Engineer: The target is a ribonuclease P protein component from a Clostridiales bacterium, with the sequence MQQQYRIRKNGHFRFVYRRGKHASGKLIRLHYVKARRIQVGFSVSRQVGGAVTRNLVKRRLRESFRHLIPDVKGGHYVFTANPASALASYQELSNQMRALLSRVDALKGAP

The starting nanobody, numbered sequentially along its chain, is DVQLVESGGGLVQPGGSLRLSCAASESIFSKKNMAWYRQGPGEQRELVAVIADEGSAEYADSVKGRFTISRDNAKNMVYLLMSNLRPEDTAVYYCNRGSSSPWGQGTQVTVSS

Co-folded model of the target and the binder:
Amino acid sequence: MQQQYRIRKNGHFRFVYRRGKHASGKLIRLHYVKARRIQVGFSVSRQVGGAVTRNLVKRRLRESFRHLIPDVKGGHYVFTANPASALASYQELSNQMRALLSRVDALKGAP
Amino acid sequence: DVQLVESGGGLVQPGGSLRLSCAASESIFSKKNMAWYRQGPGEQRELVAVIADEGSAEYADSVKGRFTISRDNAKNMVYLLMSNLRPEDTAVYYCNRGSSSPWGQGTQVTVSS
């Protein structure tokens, strides 16, 4: 049995975009709606590059978020990659992701 | 300002294996995506595999399951392990950081039937 985090393409993405808090950085943008379960979607446009490049960016975003799951509140997350993300280091990408999560108040508890 | 030197090419029978190496001259290698490209006779240069600084990798559909890209950041090396080689894999293989870096001379891979 396989469980998948998946935001449905049409209505769910639109709902998160319309109703969610959002934050933007040079590399990525985040829309977040509070909810009980964690669900995440990643959007990488063709402007980022060819299929191999887009798949790399998506994989890197997924890996970055996976490491942050223990630290994030329940909710629906949509990350959108800007073209600059294709050239960023992993540390830059991960740092910006955490910063955006903080800006939309998606990080659990104070330290 | 980064110099990339490809090696490890050669003549191999179909079904054979080769490991290509890419040596970089500079330590900023460890913070960059690295890629292998190839250019067959009369073809445009195509992206074959890419590996990010943290180790995430992606491949062109034509080589998935047969090629493995890896990196050793301590030695400033990138590798391409090629298995189950086919005649259509015949090409000059280039290592590169992306479209803005100068190309090296590449290393020839020939898969002869």

Analyst: All structures and binding effects here are computed, not measured.

Engineer: The first design is D53E/E58D, in the binder's CDR2. D53 forms a salt bridge with target R60, lies against S89 and Y90, and hydrogen-bonds to the Y90 backbone. E58 pairs with target R59 and touches N55 and L56. What happens?

Analyst: It comes out behind the starting nanobody in the prediction, with no reliable binding pose. Both charges survive, so reach may matter: one acid gains a carbon and the other loses one. Neither edit can be blamed alone. The starting sequence remains the template, the design that new edits are made on and compared with.

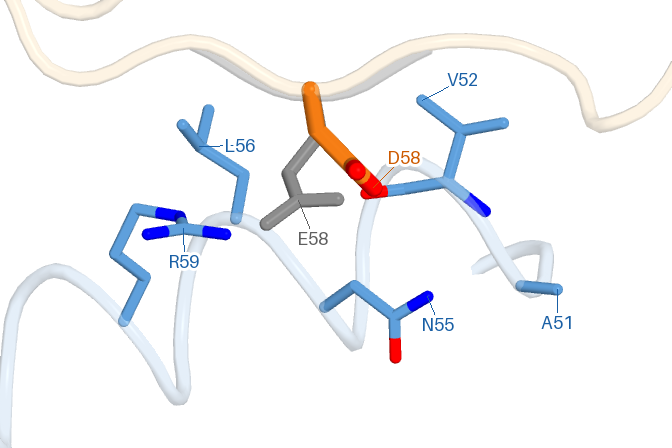
E58D overlaid on the template's pose near target N55, L56 and R59, with the old side chain gray, the new one orange and target residues blue. Only one of the repeated predictions is pictured each time, with dashes for its possible hydrogen bonds; only those that persist from model to model count as bonds in the text.

Engineer: What about A52T? This CDR2 alanine rests against target L56 and R60.

Analyst: The predicted effect is negative, and the complex has no dependable pose. Threonine branches right next to the backbone, and there is probably little room for that where CDR2 meets the target helix.

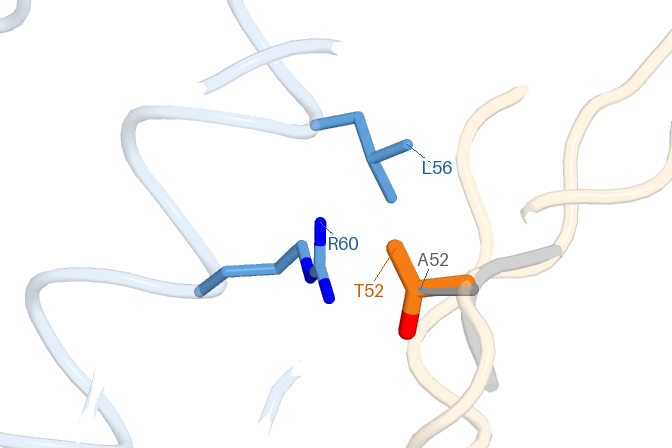
A52T overlaid on the template's pose, beside target L56 and R60.

Engineer: And A52P, at that same contact with target L56 and R60?

Analyst: It scores below the template, again without a trustworthy pose. Proline's ring adds bulk, restricts the backbone and removes an amide hydrogen, any of which could disturb the loop. Alanine stays.

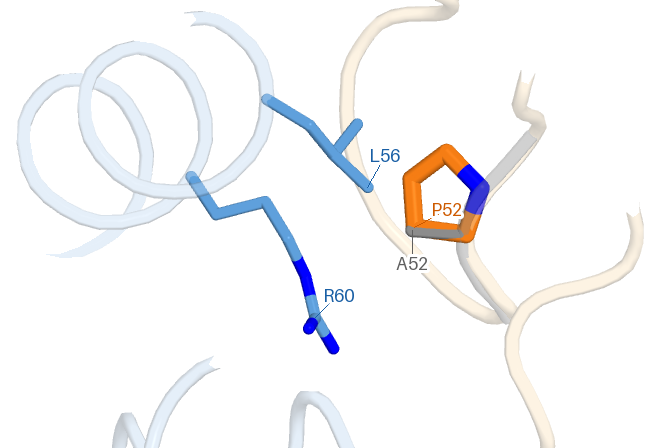
A52P overlaid on the template's pose, beside target L56 and R60.

Engineer: How does E54Y fare? The binder's E54, also in CDR2, makes a salt bridge with target R60 and lies against both R60 and Y90.

Analyst: Predicted affinity decreases, and the docking becomes uncertain. An aromatic ring can stack against arginine or tyrosine, but here that apparently cannot replace a negative charge beside R60.

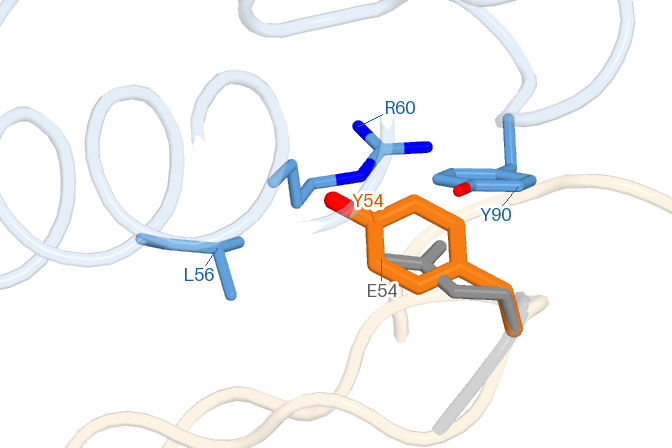
E54Y overlaid on the template's pose, near target L56, R60 and Y90.

Engineer: Take Y59L. This CDR2 tyrosine only grazes target V52.

Analyst: The design comes out ahead in the prediction and becomes the template. Leucine makes the same faint contact with target V52, so the contacts don't explain the gain.

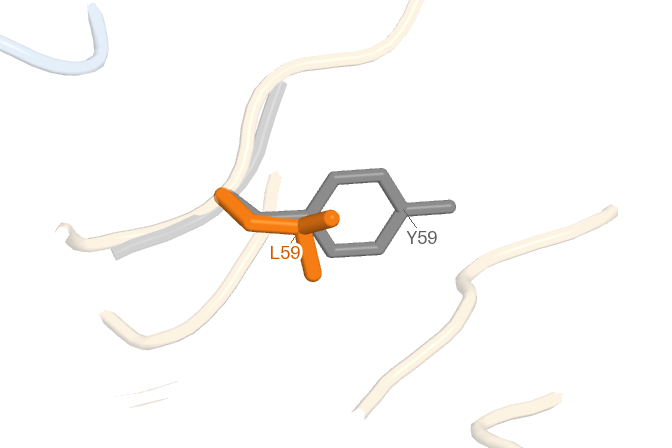
Y59L, with no target residue close enough to be drawn.

Engineer: What does S56T do? The binder's S56, in CDR2, sits against target R59.

Analyst: It is predicted to boost binding, and is carried forward. Threonine lies against target L56 and R60, and the binder's E58 picks up a contact with target V52. The added methyl group probably fills space between the leucine and the nonpolar stem of the arginine.

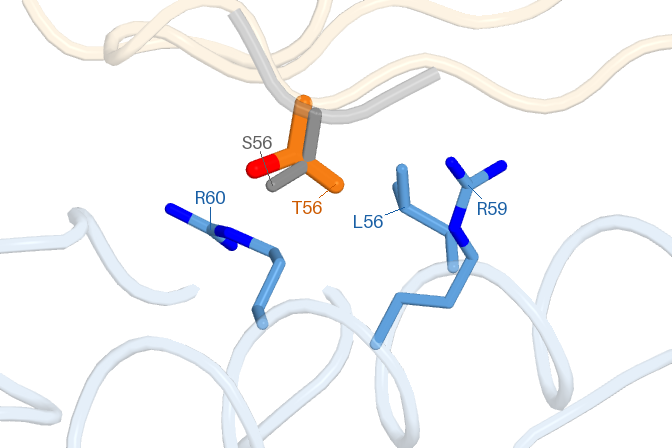
S56T beside target L56, R59 and R60.

Engineer: Now A52G/E58A. The binder's A52 meets target L56 and R60, while E58 contacts target V52, N55 and L56 and forms its salt bridge with R59.

Analyst: The pair scores below the template. Glycine only brushes target L56 and R60, and A58 keeps the glutamate's packing partners but has no charge for R59. The binder's D53 also loses target S89 and its hydrogen bond to the Y90 backbone. In exchange, binder N33 hydrogen-bonds to target R60 and binder V50 reaches target V52. Those gains seem too small to cover the losses, though the edits can't be separated.

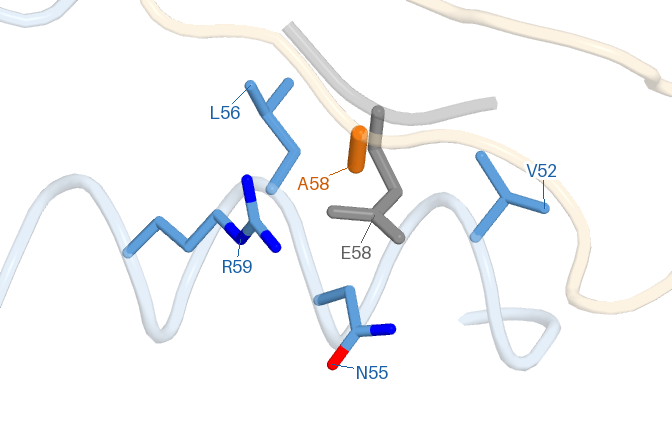
E58A beside target V52, N55, L56 and R59.

Engineer: In CDR3, the binder's G98 has no consistent contact with the target. What about G98F?

Analyst: Predicted affinity is essentially unchanged, so the template keeps glycine. The ring rests on target T53, while binder A52 loses touch with target L56. There appears to be room for a large side chain, but the gain and loss may cancel.

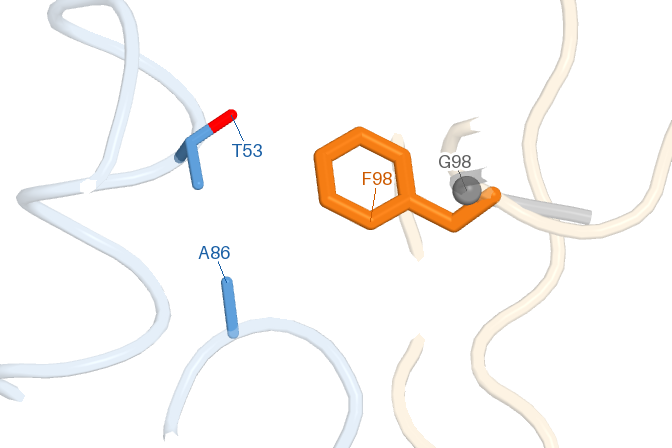
G98F near target T53 and A86.

Engineer: N33V is in CDR1, where the binder's asparagine hydrogen-bonds to the backbone of target A86. What is the result?

Analyst: The predicted effect is positive, and V33 joins the template. Valine gives up the hydrogen bond and lightly touches target L56, R60, A86, L87 and A88. Binder V50 gains a contact with target V52, while binder A52 no longer rests on target L56, nor binder E54 on target R60, though that salt bridge remains. These surroundings are largely nonpolar, so a compact hydrophobic residue may be easier to bury than an amide.

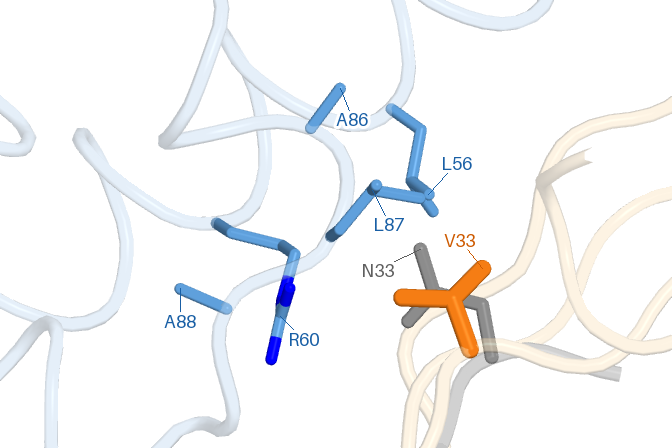
N33V among target L56, R60, A86, L87 and A88.

Engineer: What about E58K? The binder's glutamate still lies along target V52, N55 and L56, paired with R59.

Analyst: It scores far below the template, and no credible pose emerges. Lysine has the length to run along the helix, but it would bring a positive charge up to target R59, probably turning attraction into repulsion.

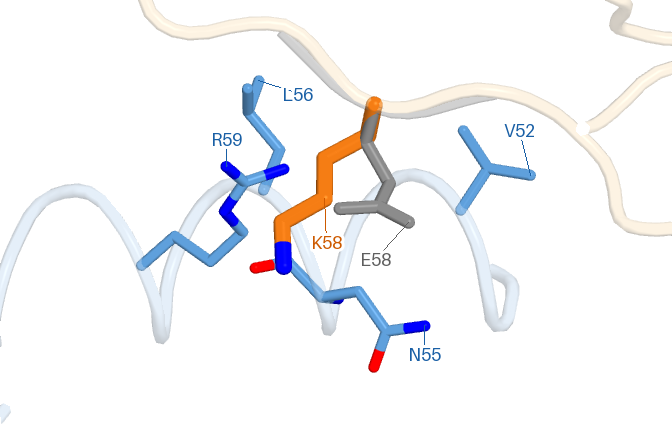
E58K overlaid on the template's pose, near target V52, N55, L56 and R59.

Engineer: And E54V? At this point the binder's E54 has its salt bridge to target R60 and a contact with Y90.

Analyst: Predicted affinity decreases sharply, with the binder's placement left unresolved. Tyrosine and valine differ greatly in size, yet both lose out here. That points to the missing carboxylate as the likely shared cause, even with the binder's D53 still available to target R60.

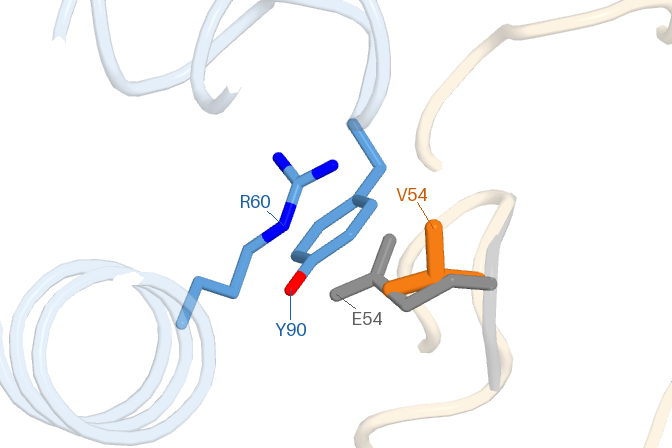
E54V overlaid on the template's pose, beside target R60 and Y90.

Engineer: How about T56V? In the current template, the binder's threonine lies against target L56, R59 and R60.

Analyst: It comes out level in the prediction, and threonine stays. Valine keeps target L56 and R60, though not R59. It has nearly the shape of threonine, with a methyl in place of the hydroxyl. Together with the gain over serine, this suggests that a small branched shape matters more here than hydrogen bonding.

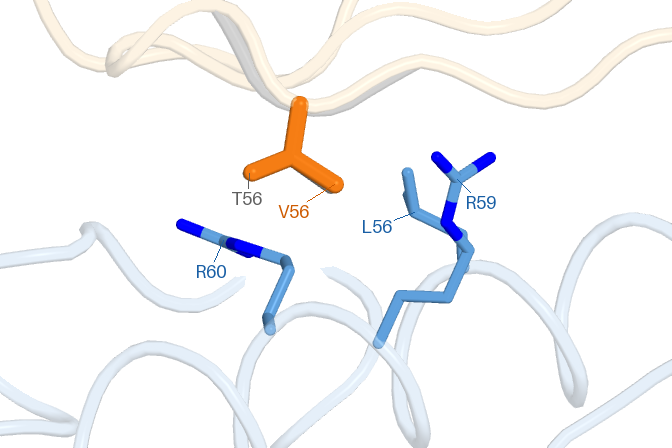
T56V beside target L56, R59 and R60.

Engineer: Consider T56F/E58D. The binder's T56 touches target L56, R59 and R60, and E58 touches V52, N55 and L56 while pairing with R59.

Analyst: This comes out far behind in the prediction and lacks a reliable pose. Phenylalanine may crowd the helix, and aspartate may fall short of target R59. Both designs containing E58D lose, but each carries another edit, so the case against aspartate is only suggestive.

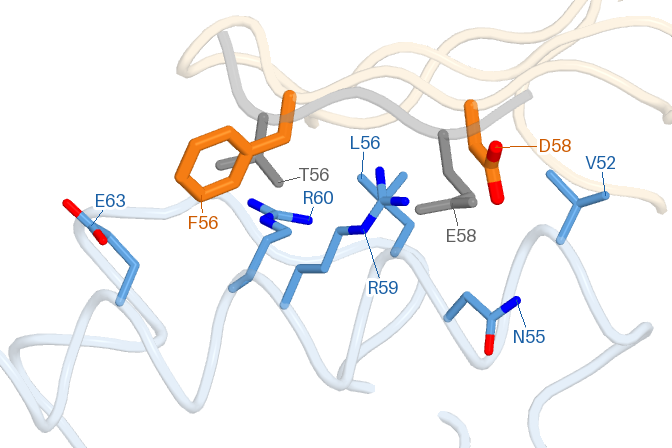
T56F/E58D overlaid on the template's pose, near target V52, N55, L56, R59, R60 and E63.

Engineer: What does V33I do? The binder's valine makes light contact with target L56, R60, A86, L87 and A88.

Analyst: It is predicted to diminish binding greatly. Isoleucine settles against target L56 and A86, and binder E58 adds packing against target R59, so the contacts offer no clear explanation. The extra carbon may overfill a tight space, but that is a guess.

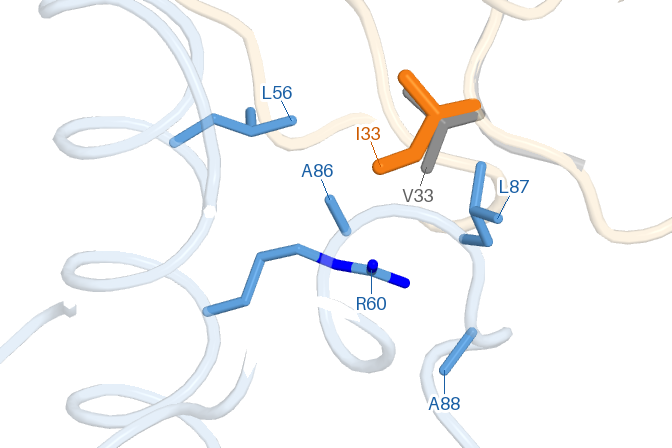
V33I among target L56, R60, A86, L87 and A88.

Engineer: Back in CDR3, the binder's G98 now just brushes target L87. What happens with G98E?

Analyst: The predicted effect is strongly negative. The binder shifts on the target, and the glutamate merely grazes target L56. Phenylalanine was tolerated at this position, so charge is a likelier problem than bulk: the patch around target L87 offers little to offset stripping water from a carboxylate.

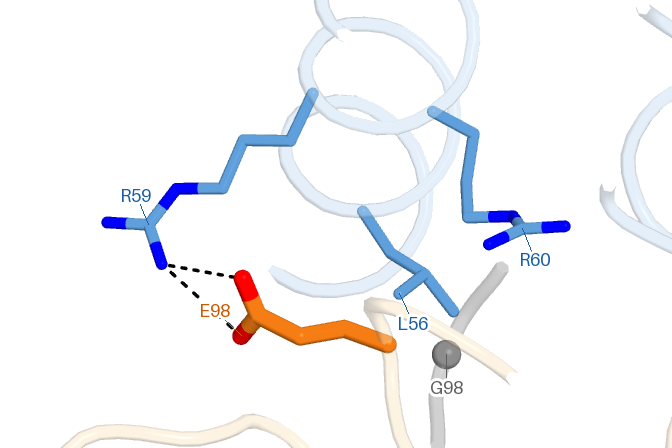
G98E near target L56, R59 and R60, with the template overlaid on the new pose.

Engineer: And S99D, next door in CDR3? The binder's serine rests on target L87.

Analyst: That scores well below the template, by a large margin. The pose moves, leaving aspartate in faint contact with target R59, R60, E63 and Y90. The acid may be poorly suited to the leucine and drawn toward the arginines that CDR2 already engages. Adding negative charge evidently isn't enough, even on an arginine-rich target.

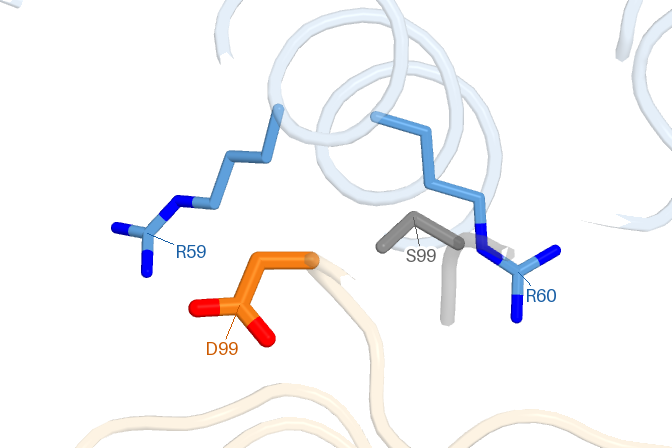
S99D near target R59 and R60, with the template overlaid on the new pose.

Engineer: What about V33Q/E58Y? The binder's V33 lightly touches target L56, R60 and A86 through A88. E58 has its R59 salt bridge and contacts with target V52, N55 and L56.

Analyst: Predicted affinity falls steeply, and the binder docks in a different way. Q33 hydrogen-bonds to the backbone of target K26 and A84, while Y58 lies against target L27, A84, L87 and A88. Losing both the compact hydrophobic residue and the acid probably undermines the original arrangement, though the share of each edit is unknown.

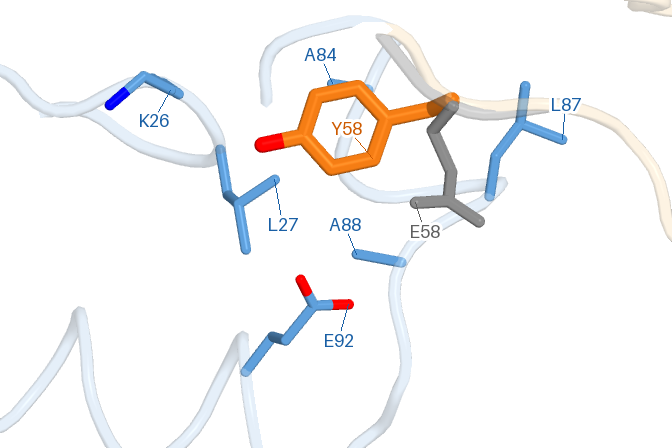
E58Y near target K26, L27, A84, L87 and A88, with the template overlaid on the new pose.

Engineer: How does G98L/S100G fare? Both are in the binder's CDR3, where G98 skims target L87 and S100 has no lasting target contact.

Analyst: The pair comes out ahead in the prediction and becomes the template. L98 nestles against target A86 and L87, while G100 makes no steady contact either. Leucine plausibly suits this nonpolar patch better than a charged glutamate or a rigid phenylalanine ring. Glycine could also help by changing the loop's flexibility, so the gain belongs to the pair.

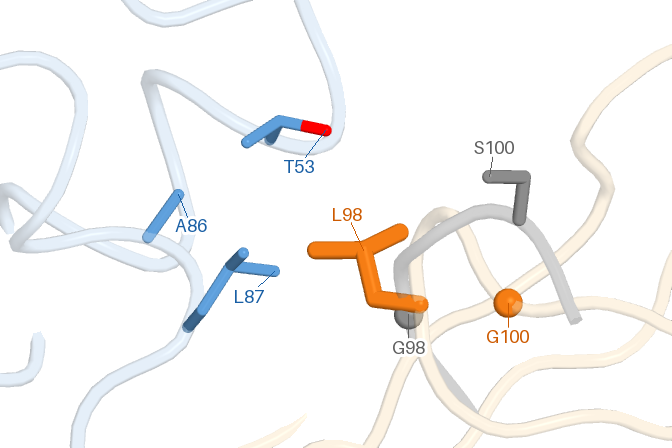
G98L/S100G near target T53, A86 and L87.

Engineer: And A52Q? The binder's alanine now rests only on target R60.

Analyst: It is predicted to diminish binding severely, with no dependable pose. Threonine, proline and glutamine all exceed alanine in size and all lose out, which suggests a cramped position. The template stays as it is.

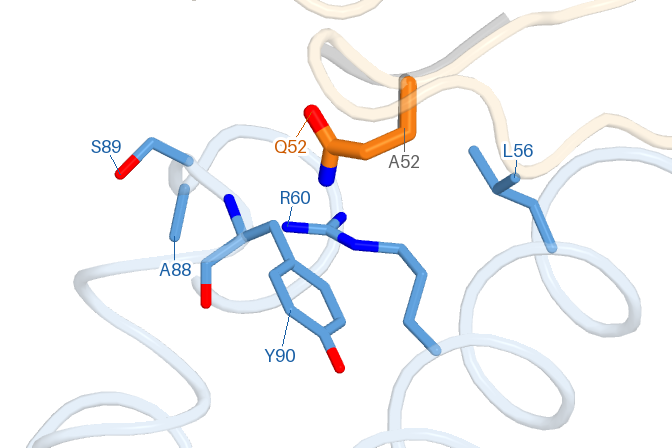
A52Q overlaid on the template's pose, near target L56, R60, A88, S89 and Y90.

Engineer: Which design is best overall?

Analyst: The one carrying N33V/S56T/Y59L/G98L/S100G. It scores far above the starting nanobody in the prediction, and its interface is modelled with confidence. Its sequence is DVQLVESGGGLVQPGGSLRLSCAASESIFSKKVMAWYRQGPGEQRELVAVIADEGTAELADSVKGRFTISRDNAKNMVYLLMSNLRPEDTAVYYCNRLSGSPWGQGTQVTVSS

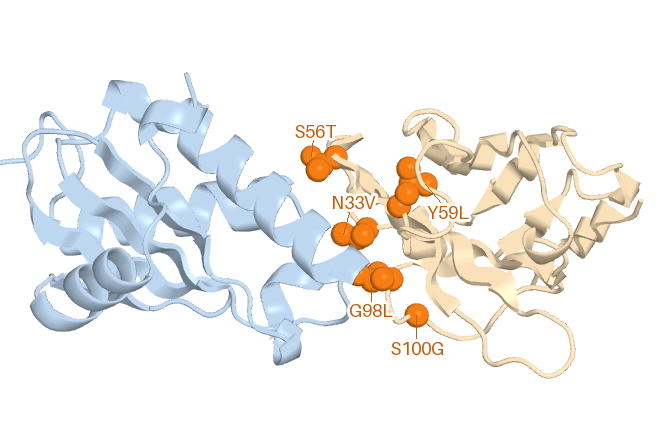
The whole final complex, with the target pale blue, the binder pale orange and the side chains that differ from the start as orange spheres.

Engineer: So what does this target want from a binder?

Analyst: The predictions favor acids placed precisely against the helix bearing target R59 and R60. Binder D53 and E54 pair with R60 and also reach target S89 and Y90. Binder E58 pairs with R59, which also takes a hydrogen bond from the backbone of binder A57.

Around those charges, they favor closely fitted packing. The binder's framework L47 and CDR2 V50 cover target V52, and V50 and V33 meet target L56. Binder position 52 does best as alanine, 33 as valine, and 56 as threonine or valine. In CDR3, leucine at 98 covers target A86 and L87, with a predicted benefit seen in the company of G100. Leucine at binder position 59 is also favored, for reasons the contacts don't reveal.

They disfavor anything larger than alanine at binder position 52, isoleucine at 33, removing the acid at 54, reversing the charge at 58, and adding acids at 98 or 99. Changing the lengths of the acids at 53 and 58, or putting a ring at 56, also looks unfavorable, though that evidence comes only from combined edits.